Scientist: Which surface of the target does this nanobody cover?

Colleague: The target is the addiction module toxin RelE from Hyphomicrobiales. The binder covers a largely hydrophobic patch where a strand meets two helices, bordered by charged side chains. All structures here, and all verdicts on whether binding rises, falls or holds, are computed rather than measured.

Scientist: The target sequence is MPRLVLSRQAARFLEALPTKQARQIAEKIAALAENPDAPASEPLRGYAPMRRLKAGEFRIVFVVEQDVLEIRLIGKRNDDEIYKALARALRK

The starting nanobody is QVQLVESGGGLVQAGGSLRLSCAASGRTSDIDSVGWFRQAPGKEREIVGAIHWLFGLTYYADSVRGRVTISRDYAQNTVYLQMNSLKPEDTAVYYCAAARLINWDYGNFESRAKYWGQGTQVTVSS

Backbone model:
């Protein structure tokens, strides 16, 4: 079972949400940690090995590597904003 | 701001059980975890265990592992410490505290704790 790690952005995003929405996302992340290969996630186009999971109106970008599940970003379903945030985080 | 109020302390015989409660009010975005600490006479304060509010990930100190359970109640905004098989060496003042740890960094909980309860006395008689 992989060790769960949140990026700073993911942690701050959850902290800013109403409790009910944050719980919904947290439940999806917990389920992902128990079964990281669940078919509900999809590859994130252009950002292998990152994957994306839907959680209602939210999207969770993650990677699984060496027994670590890292939640890289959490955002609303506006995919352009998620990709812009990834591009900024990955510049170098 | 967060205010934390402990309750449930008292006198109990060795081998007994006790449940402590930590009621939180005014929860803010600057915390994500609640921890239980204790301080026995003449000893340094030590972590007993902790729980992440959203994810329910728990930590227990080796000295109490297998004898305590930490849980949370969203409706009452309360964290519980269930203690079983109590020993005289569990006698201490028990505190709850709230911190922002991000990635379950429980080793740094005490230094990161922003809010503390007043403490509740637990006395275990032989």
């Amino acid at each position: 079972m992989p060790r769960l790690v949140l990026s700073r952005q993911a942690a701050r995003f959850l902290e800013a949400l109403p409790t009910k929405q944050a719980r919904q996302i947290a439940e999806k992340i917990a389920a992902l940690a128990e079964n990281p290969d669940a078919p509900a996630s999809e590859p994130l186009r252009g950002y292998a090995p990152m994957r994306r999971l839907k959680a209602g109106e939210f999207r969770i970008v993650f990677v699984v590597e060496q027994d670590v599940l890292e939640i890289r970003l959490i955002g609303k379903r506006n995919d352009d904003e998620i990709y812009k945030a990834l591009a900024r985080a990955l510049r170098k | 701001q967060v205010q934390l109020v402990e309750s449930g302390g008292g006198l109990v015989q060795a081998g007994g059980s006790l449940r402590l409660s930590c009621a939180a009010s005014g929860r803010t975005s600057d915390i994500d975890s609640v921890g239980w600490f204790r301080q026995a006479p003449g000893k340094e304060r030590e972590i007993v265990g902790a729980i992440h509010w959203l994810f329910g990930l728990t930590y227990y100190a080796d000295s109490v592992r297998g004898r305590v359970t930490i849980s949370r109640d969203y409706a009452q905004n309360t964290v519980y410490l269930q203690m079983n098989s109590l020993k005289p060496e569990d006698t201490a003042v028990y505190y709850c505290a709230a911190a922002r740890l991000i990635n379950w960094d429980y080793g740094n909980f005490e230094s990161r704790a922003k809010y503390w309860g007043q403490g509740t006395q637990v006395t275990v008689s032989s």

Numbering is sequential along each chain, with no antibody scheme. Substitutions are always in the binder, and each variant is made from the running best and compared with it.

Take D32E/F55E/W104F. D32 in CDR1 lies near target E15. F55 in CDR2 packs against target L4, L6, L14, A26 and I29, and W104 in CDR3 against L4, hydrogen bonding to its backbone. Better binder, worse or equivalent?

Colleague: A worse binder is predicted, with no reliable pose. Placing a carboxylate in that hydrophobic patch is probably costly, though the substitutions are not tested separately.

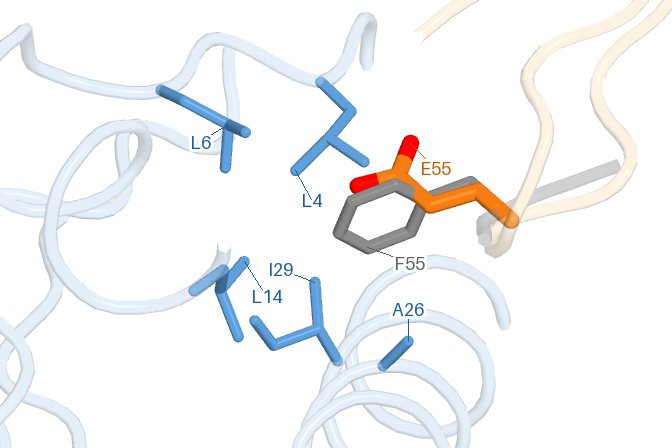
F55E beside target L4, L6, L14, A26 and I29, with the old side chain gray, the new one orange and target residues blue, as in all close-ups. These views use one predicted model apiece and draw its polar contacts as dashes; only those that persist from model to model count as bonds in the text.

Scientist: S29 in CDR1 grazes target E15. R100 in CDR3 forms a salt bridge with E15, close to target R8 and R12. Is binding impaired by S29H/R100K?

Colleague: Yes, it is predicted to be, and the pose becomes uncertain. Lysine keeps the charge but may not reproduce arginine's reach and hydrogen bonds.

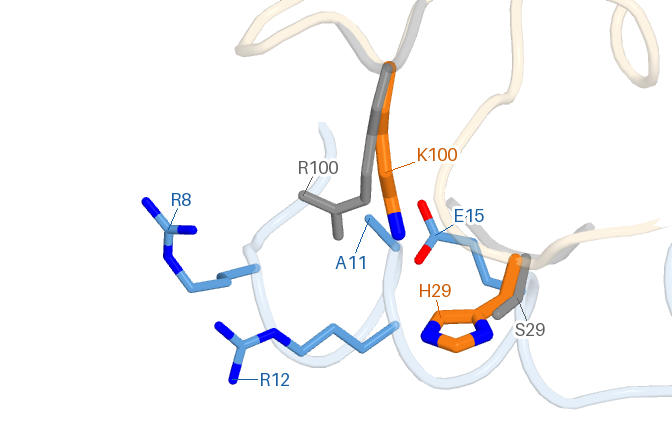
R100K and S29H with target R8, A11, R12 and E15.

Scientist: Is D32S/F55Y/N103S an upgrade? Besides positions 32 and 55, it alters N103 in CDR3, which rests on target V5 and L6 and bonds to the L6 backbone.

Colleague: No, a predicted downgrade, without a dependable pose. Tyrosine's hydroxyl may suit the nonpolar patch poorly, and serine may fall short of that backbone.

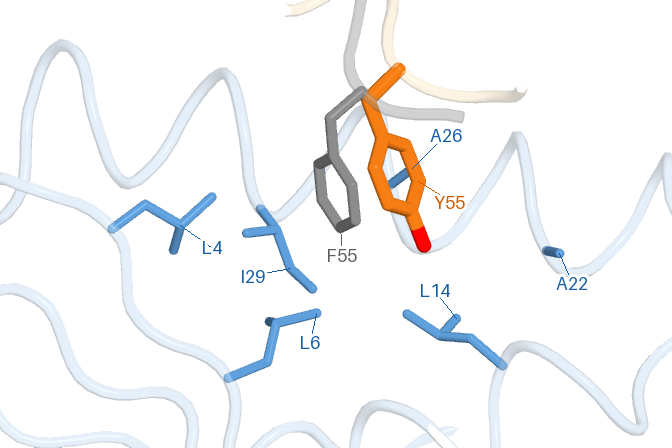
F55Y with target L4, L6, L14, A26 and I29.

Scientist: F55M/R100N replaces both the ring in that patch and the salt-bridging arginine. What is the impact on binding strength?

Colleague: Predicted strength decreases, and no pose is convincing. Methionine is hydrophobic but lacks the flat ring, while asparagine is short and uncharged. Either could matter.

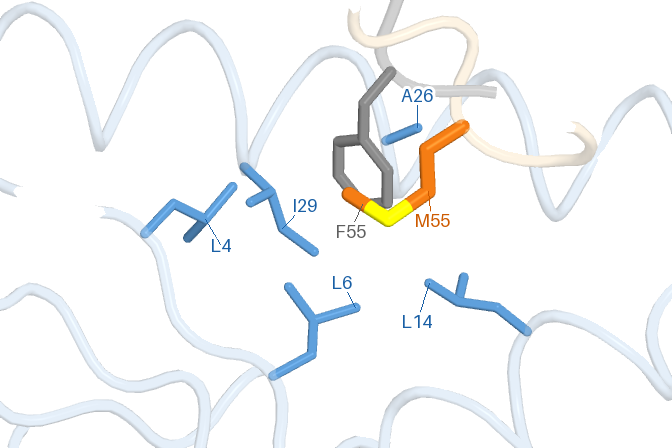
F55M with target L4, L6, L14, A26 and I29.

Scientist: Evaluate L57Q/R100K/N103D. L57 in CDR2 has no regular contact, while R100 pairs with target E15 and N103 holds the L6 backbone.

Colleague: It is computed to be worse, with its placement unresolved. Aspartate cannot donate a side-chain hydrogen bond as asparagine can, which may compound the loss of arginine.

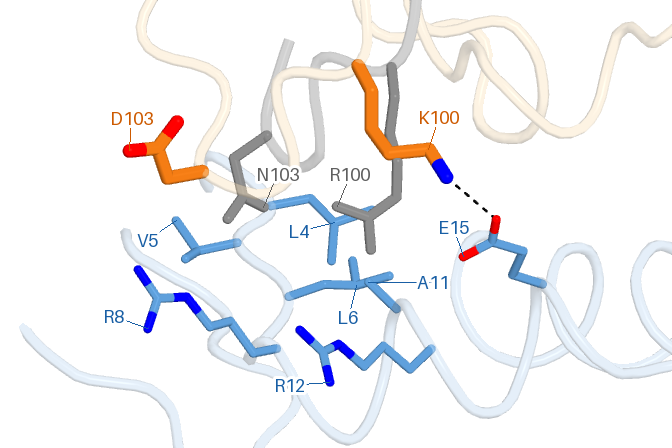
R100K and N103D with target V5, L6, R8, R12 and E15.

Scientist: Does L54H/N103D impair binding? It pairs that same CDR3 substitution with one at CDR2's L54, which lies against target L14, A22, R23 and A26.

Colleague: Yes, according to the prediction, which yields no trustworthy pose. Both substitutions plausibly put too much polarity against nonpolar surface.

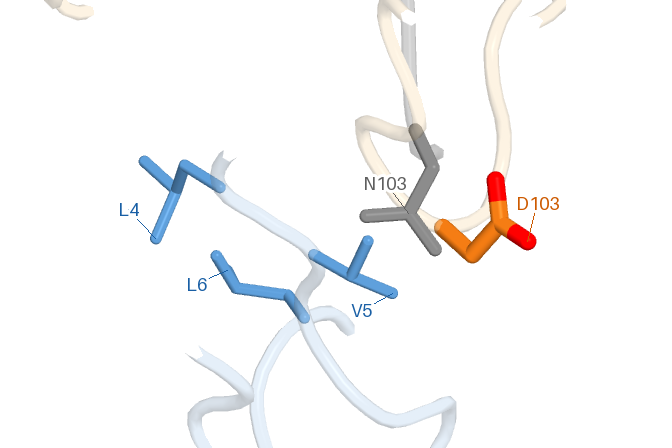
N103D with target L4, V5 and L6.

Scientist: Is D32Y/I102A/W104M an upgrade? D32 is near target E15, I102 in CDR3 skims L6, R8 and A11, and W104 sits on L4.

Colleague: Yes, a large predicted upgrade, and the new running best. The pose shifts. Y32 packs on target E15 and bonds to the L14 backbone. A102 nestles against A11, L14 and E15, its backbone bonding to E15, and M104 still covers L4.

Binder S29 gains a bond to target T19, L57 reaches L4, and R100 trades its salt bridge for a bond to the E15 backbone. Binder L54 leaves A22, and framework Y74 leaves R23. Removing charge repulsion and trimming CDR3 may allow a closer fit, but the three substitutions share the credit.

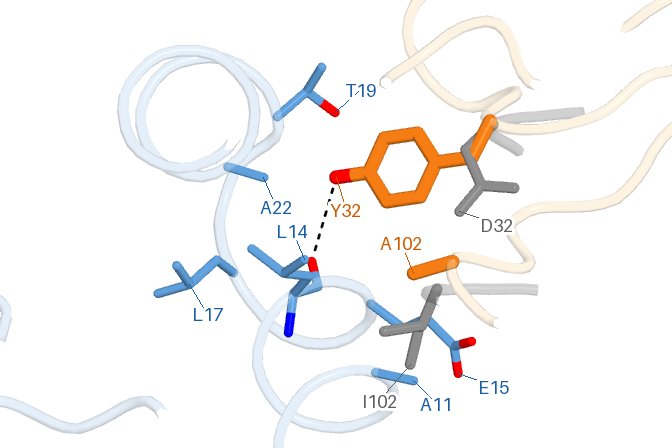
I102A and D32Y with target A11, L14, E15, T19 and A22.

Scientist: In this pose H52 in CDR2 makes no steady contact, and N103 only brushes target A11 and E15. How does H52N/N103G affect binding strength?

Colleague: Modelled strength increases, making this the running best. Neither position gains contacts, and Y32 loses its bond to target L14. Glycine might ease the loop's turn, but the contacts do not explain the gain.

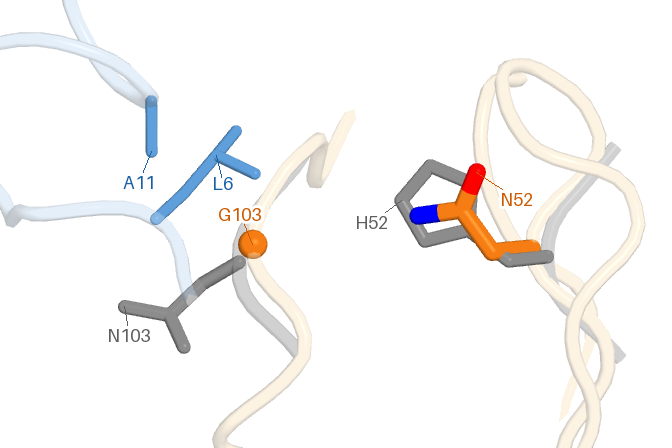
N103G and H52N with target L6 and A11.

Scientist: S29 now lightly touches target T19 and R23, and Y32 grazes L14, E15, L17, T19 and A22. Is S29N/Y32D better, worse or equivalent?

Colleague: Far worse in the prediction, with no settled pose. Restoring an acid near target E15 may bring repulsion back, although S29N could contribute.

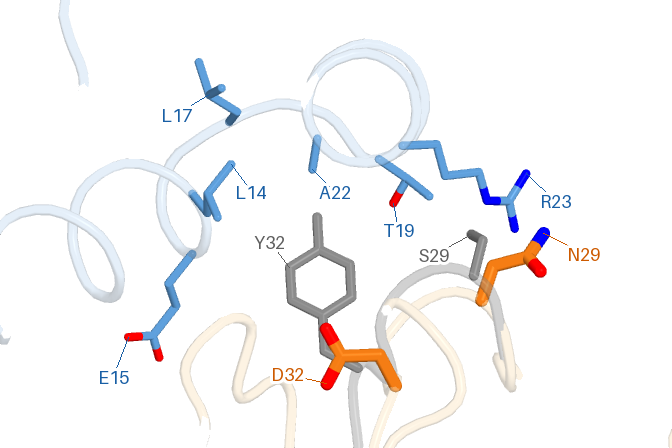
Y32D and S29N with target L14, E15, T19, A22 and R23.

Scientist: Is binding impaired by S29Y/I31Y/R100Y? S29 and its CDR1 neighbor I31 both brush target R23. R100 bonds to T19 and the backbone of E15 and L17.

Colleague: Yes, severely, by the prediction, and no clear pose emerges. Tyrosine cannot supply arginine's several hydrogen-bond donors, and the added rings may crowd CDR1.

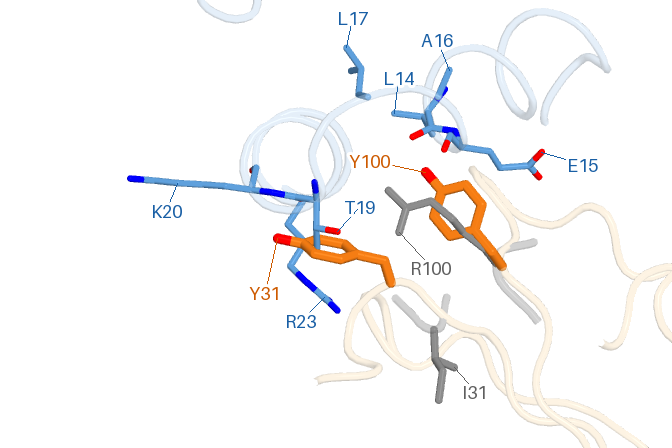
R100Y and I31Y with target E15, L17, T19 and R23.

Scientist: Is S29A/D30I/A102P an upgrade? S29 and D30 in CDR1 skim target T19, while A102 fits against A11, L14 and E15.

Colleague: No, a steep predicted downgrade, with a shifted pose. A29 loses contact, I30 packs on target T19, and P102 keeps only A11. Binder I31, L54 and Y74 gain packing, but F55 loses target L14 and R100 loses both backbone bonds. Proline has no backbone NH to donate, which may explain the lost bond from position 102 to E15.

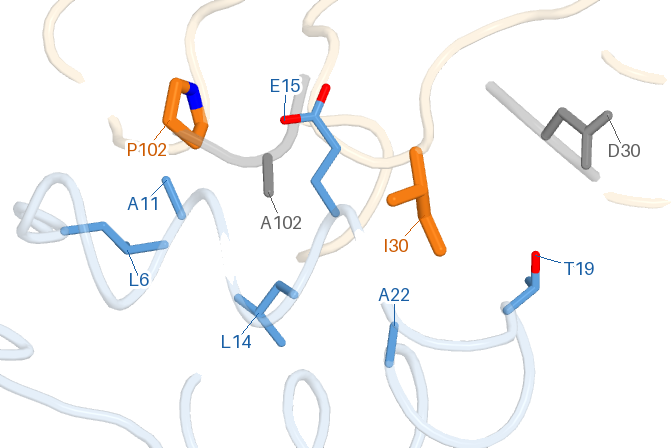
A102P and D30I with target A11, L14, E15 and T19.

Scientist: What is the impact of W53V/G56N/N108R? W53 in CDR2 just reaches target R23. G56 in CDR2 and N108 in CDR3 have no lasting contacts.

Colleague: Binding strength is predicted to increase, and this becomes the running best. V53 still grazes target R23, and N56 and R108 make no steady contact. The backbone of binder I31 gains a bond to R23, so the benefit may be indirect, through loop shape.

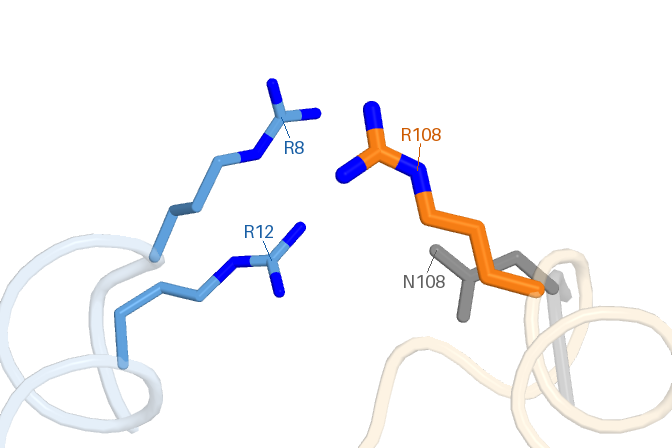
N108R with target R8 and R12.

Scientist: Evaluate Y32D/A102I/G103N, which restores three starting residues. Y32 skims the target from L14 to R23, A102 packs on A11, L14 and E15, and G103 brushes A11 and E15.

Colleague: A much worse binder is predicted, with no credible pose. An acid near target E15 and a bulkier loop may both disfavor this arrangement.

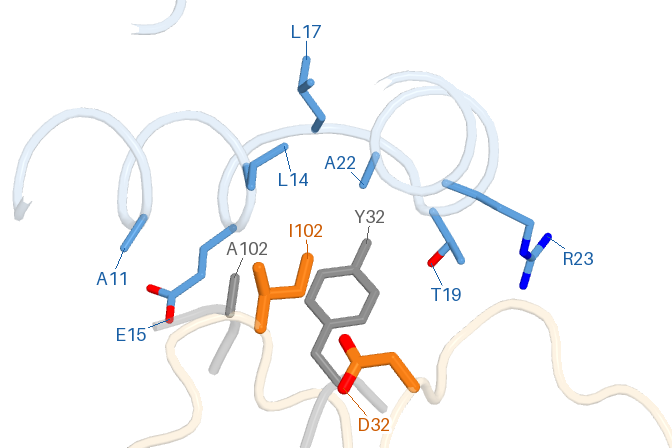
A102I and Y32D with target A11, L14, E15, T19 and R23.

Scientist: Does I31E/Y32S/M104I impair binding? I31 bonds through its backbone to target R23, Y32 has its light contacts, and M104 covers L4 and L6.

Colleague: Yes, the predicted loss is large. E31 lies against target T19, S32 loses contact, and I104 moves to A11 and E15. The bonds from binder S29 to R23, D30 to T19 and A102 to E15 disappear. Serine has no acidic charge, so the tyrosine ring itself may matter, as may methionine's unbranched reach.

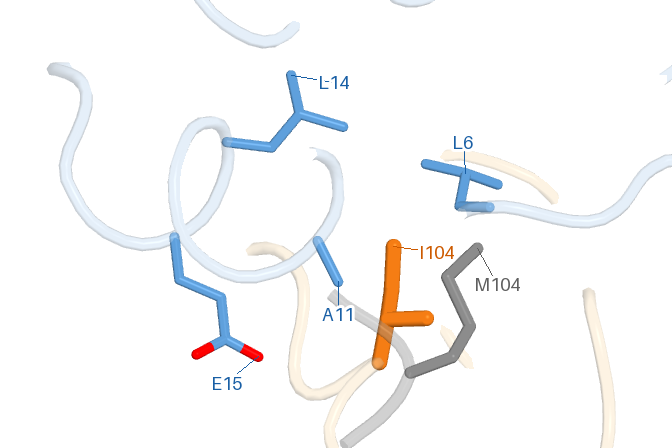
M104I with target L6, A11, L14 and E15.

Scientist: Is D30E/L57I/R112K an upgrade? D30 bonds to target T19, L57 packs on L4, and R112 in CDR3 forms a salt bridge with E15, near R12.

Colleague: No, more of a sidegrade in the prediction, so the running best stays. I57 keeps target L4, E30 only grazes T19, and K112 has no steady contact. Those two polar links seem dispensable, at least in this combination.

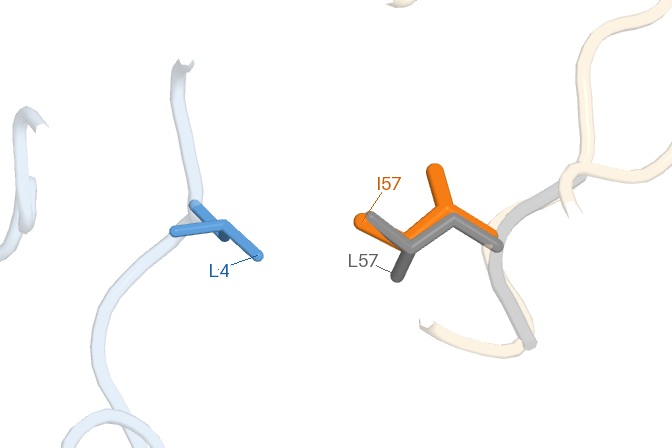
L57I with target L4.

Scientist: What does F55W/L101Q/A102S do to binding strength? F55 packs on target L4, L6, A26 and I29, L101 in CDR3 brushes E15, and A102 sits against A11, L14 and E15.

Colleague: Computed strength falls sharply, leaving the pose undetermined. Tryptophan may overfill the patch, and serine adds polarity at a snug contact.

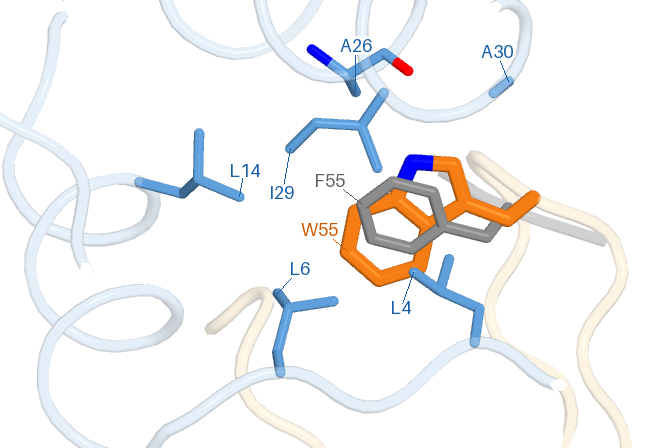
F55W with target L4, L6, L14, A26 and I29.

Scientist: Evaluate L54I/R100Q/R108K. L54 rests on target R23 and A26, R100 bonds to E15, L17 and T19, and R108 has no regular partner.

Colleague: Far worse, as modelled, and no pose is reliable. Glutamine probably cannot span arginine's hydrogen bonds, though isoleucine's branching could also disturb packing.

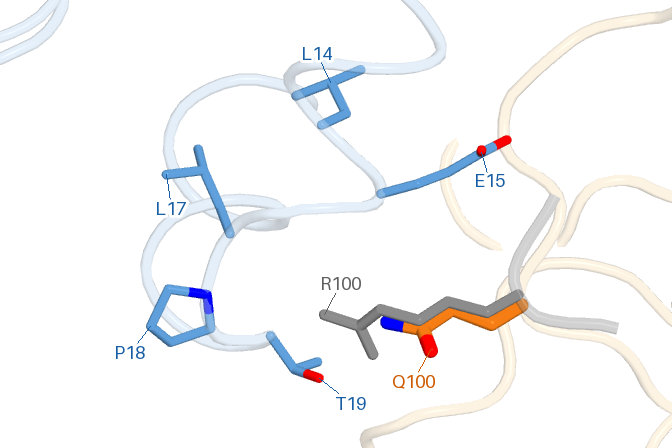
R100Q with target E15, L17, P18 and T19.

Scientist: Is binding impaired by Y32D/A102I/R108S? Y32 grazes target E15 and its neighbors, A102 packs there too, and R108 makes no steady contact.

Colleague: Yes, heavily, in the prediction. I102 keeps alanine's contacts and G103 gains a backbone bond to target E15. However, D32 loses contact, D30 loses its bond to T19, and R100 its bond to the E15 backbone. Since isoleucine can fit, suspicion falls more on Y32D, though it is never tested alone.

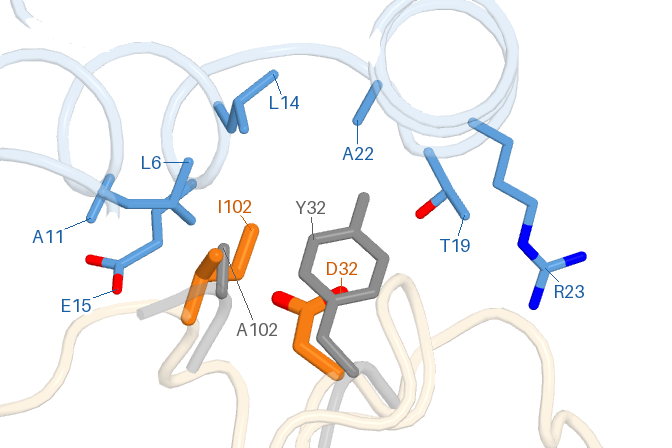
A102I and Y32D with target A11, L14, E15, T19 and R23.

Scientist: Which design is best overall?

Colleague: The one carrying D32Y/I102A/W104M, H52N/N103G and W53V/G56N/N108R. It is predicted to bind far better than the start, with a confidently modelled interface.

Its sequence is QVQLVESGGGLVQAGGSLRLSCAASGRTSDIYSVGWFRQAPGKEREIVGAINVLFNLTYYADSVRGRVTISRDYAQNTVYLQMNSLKPEDTAVYYCAAARLAGMDYGRFESRAKYWGQGTQVTVSS

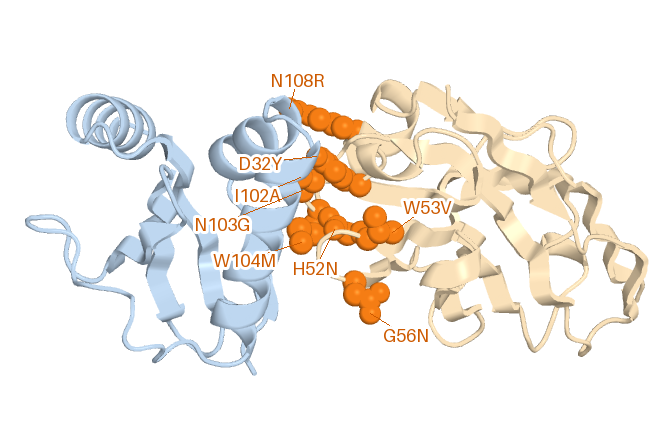
The final complex, with the target pale blue, the binder pale orange and side chains that differ from the start as orange spheres.

Scientist: So what does this target want from a binder?

Colleague: The predictions favor hydrophobic cover for target L4, L6, A26 and I29, with phenylalanine at binder position 55, supported by L54, M104, and leucine or isoleucine at 57. They favor a small alanine at 102 against target A11, L14 and E15, with glycine following it and tyrosine at 32. Arginine at 100 supplies hydrogen bonds to target T19 and the E15 and L17 backbone, while the CDR1 backbone at 29 and 31 holds target R23.

They disfavor an acid at 32, proline at 102, and every replacement tried for F55 or R100. Because the substitutions always come in groups, each preference remains an inference.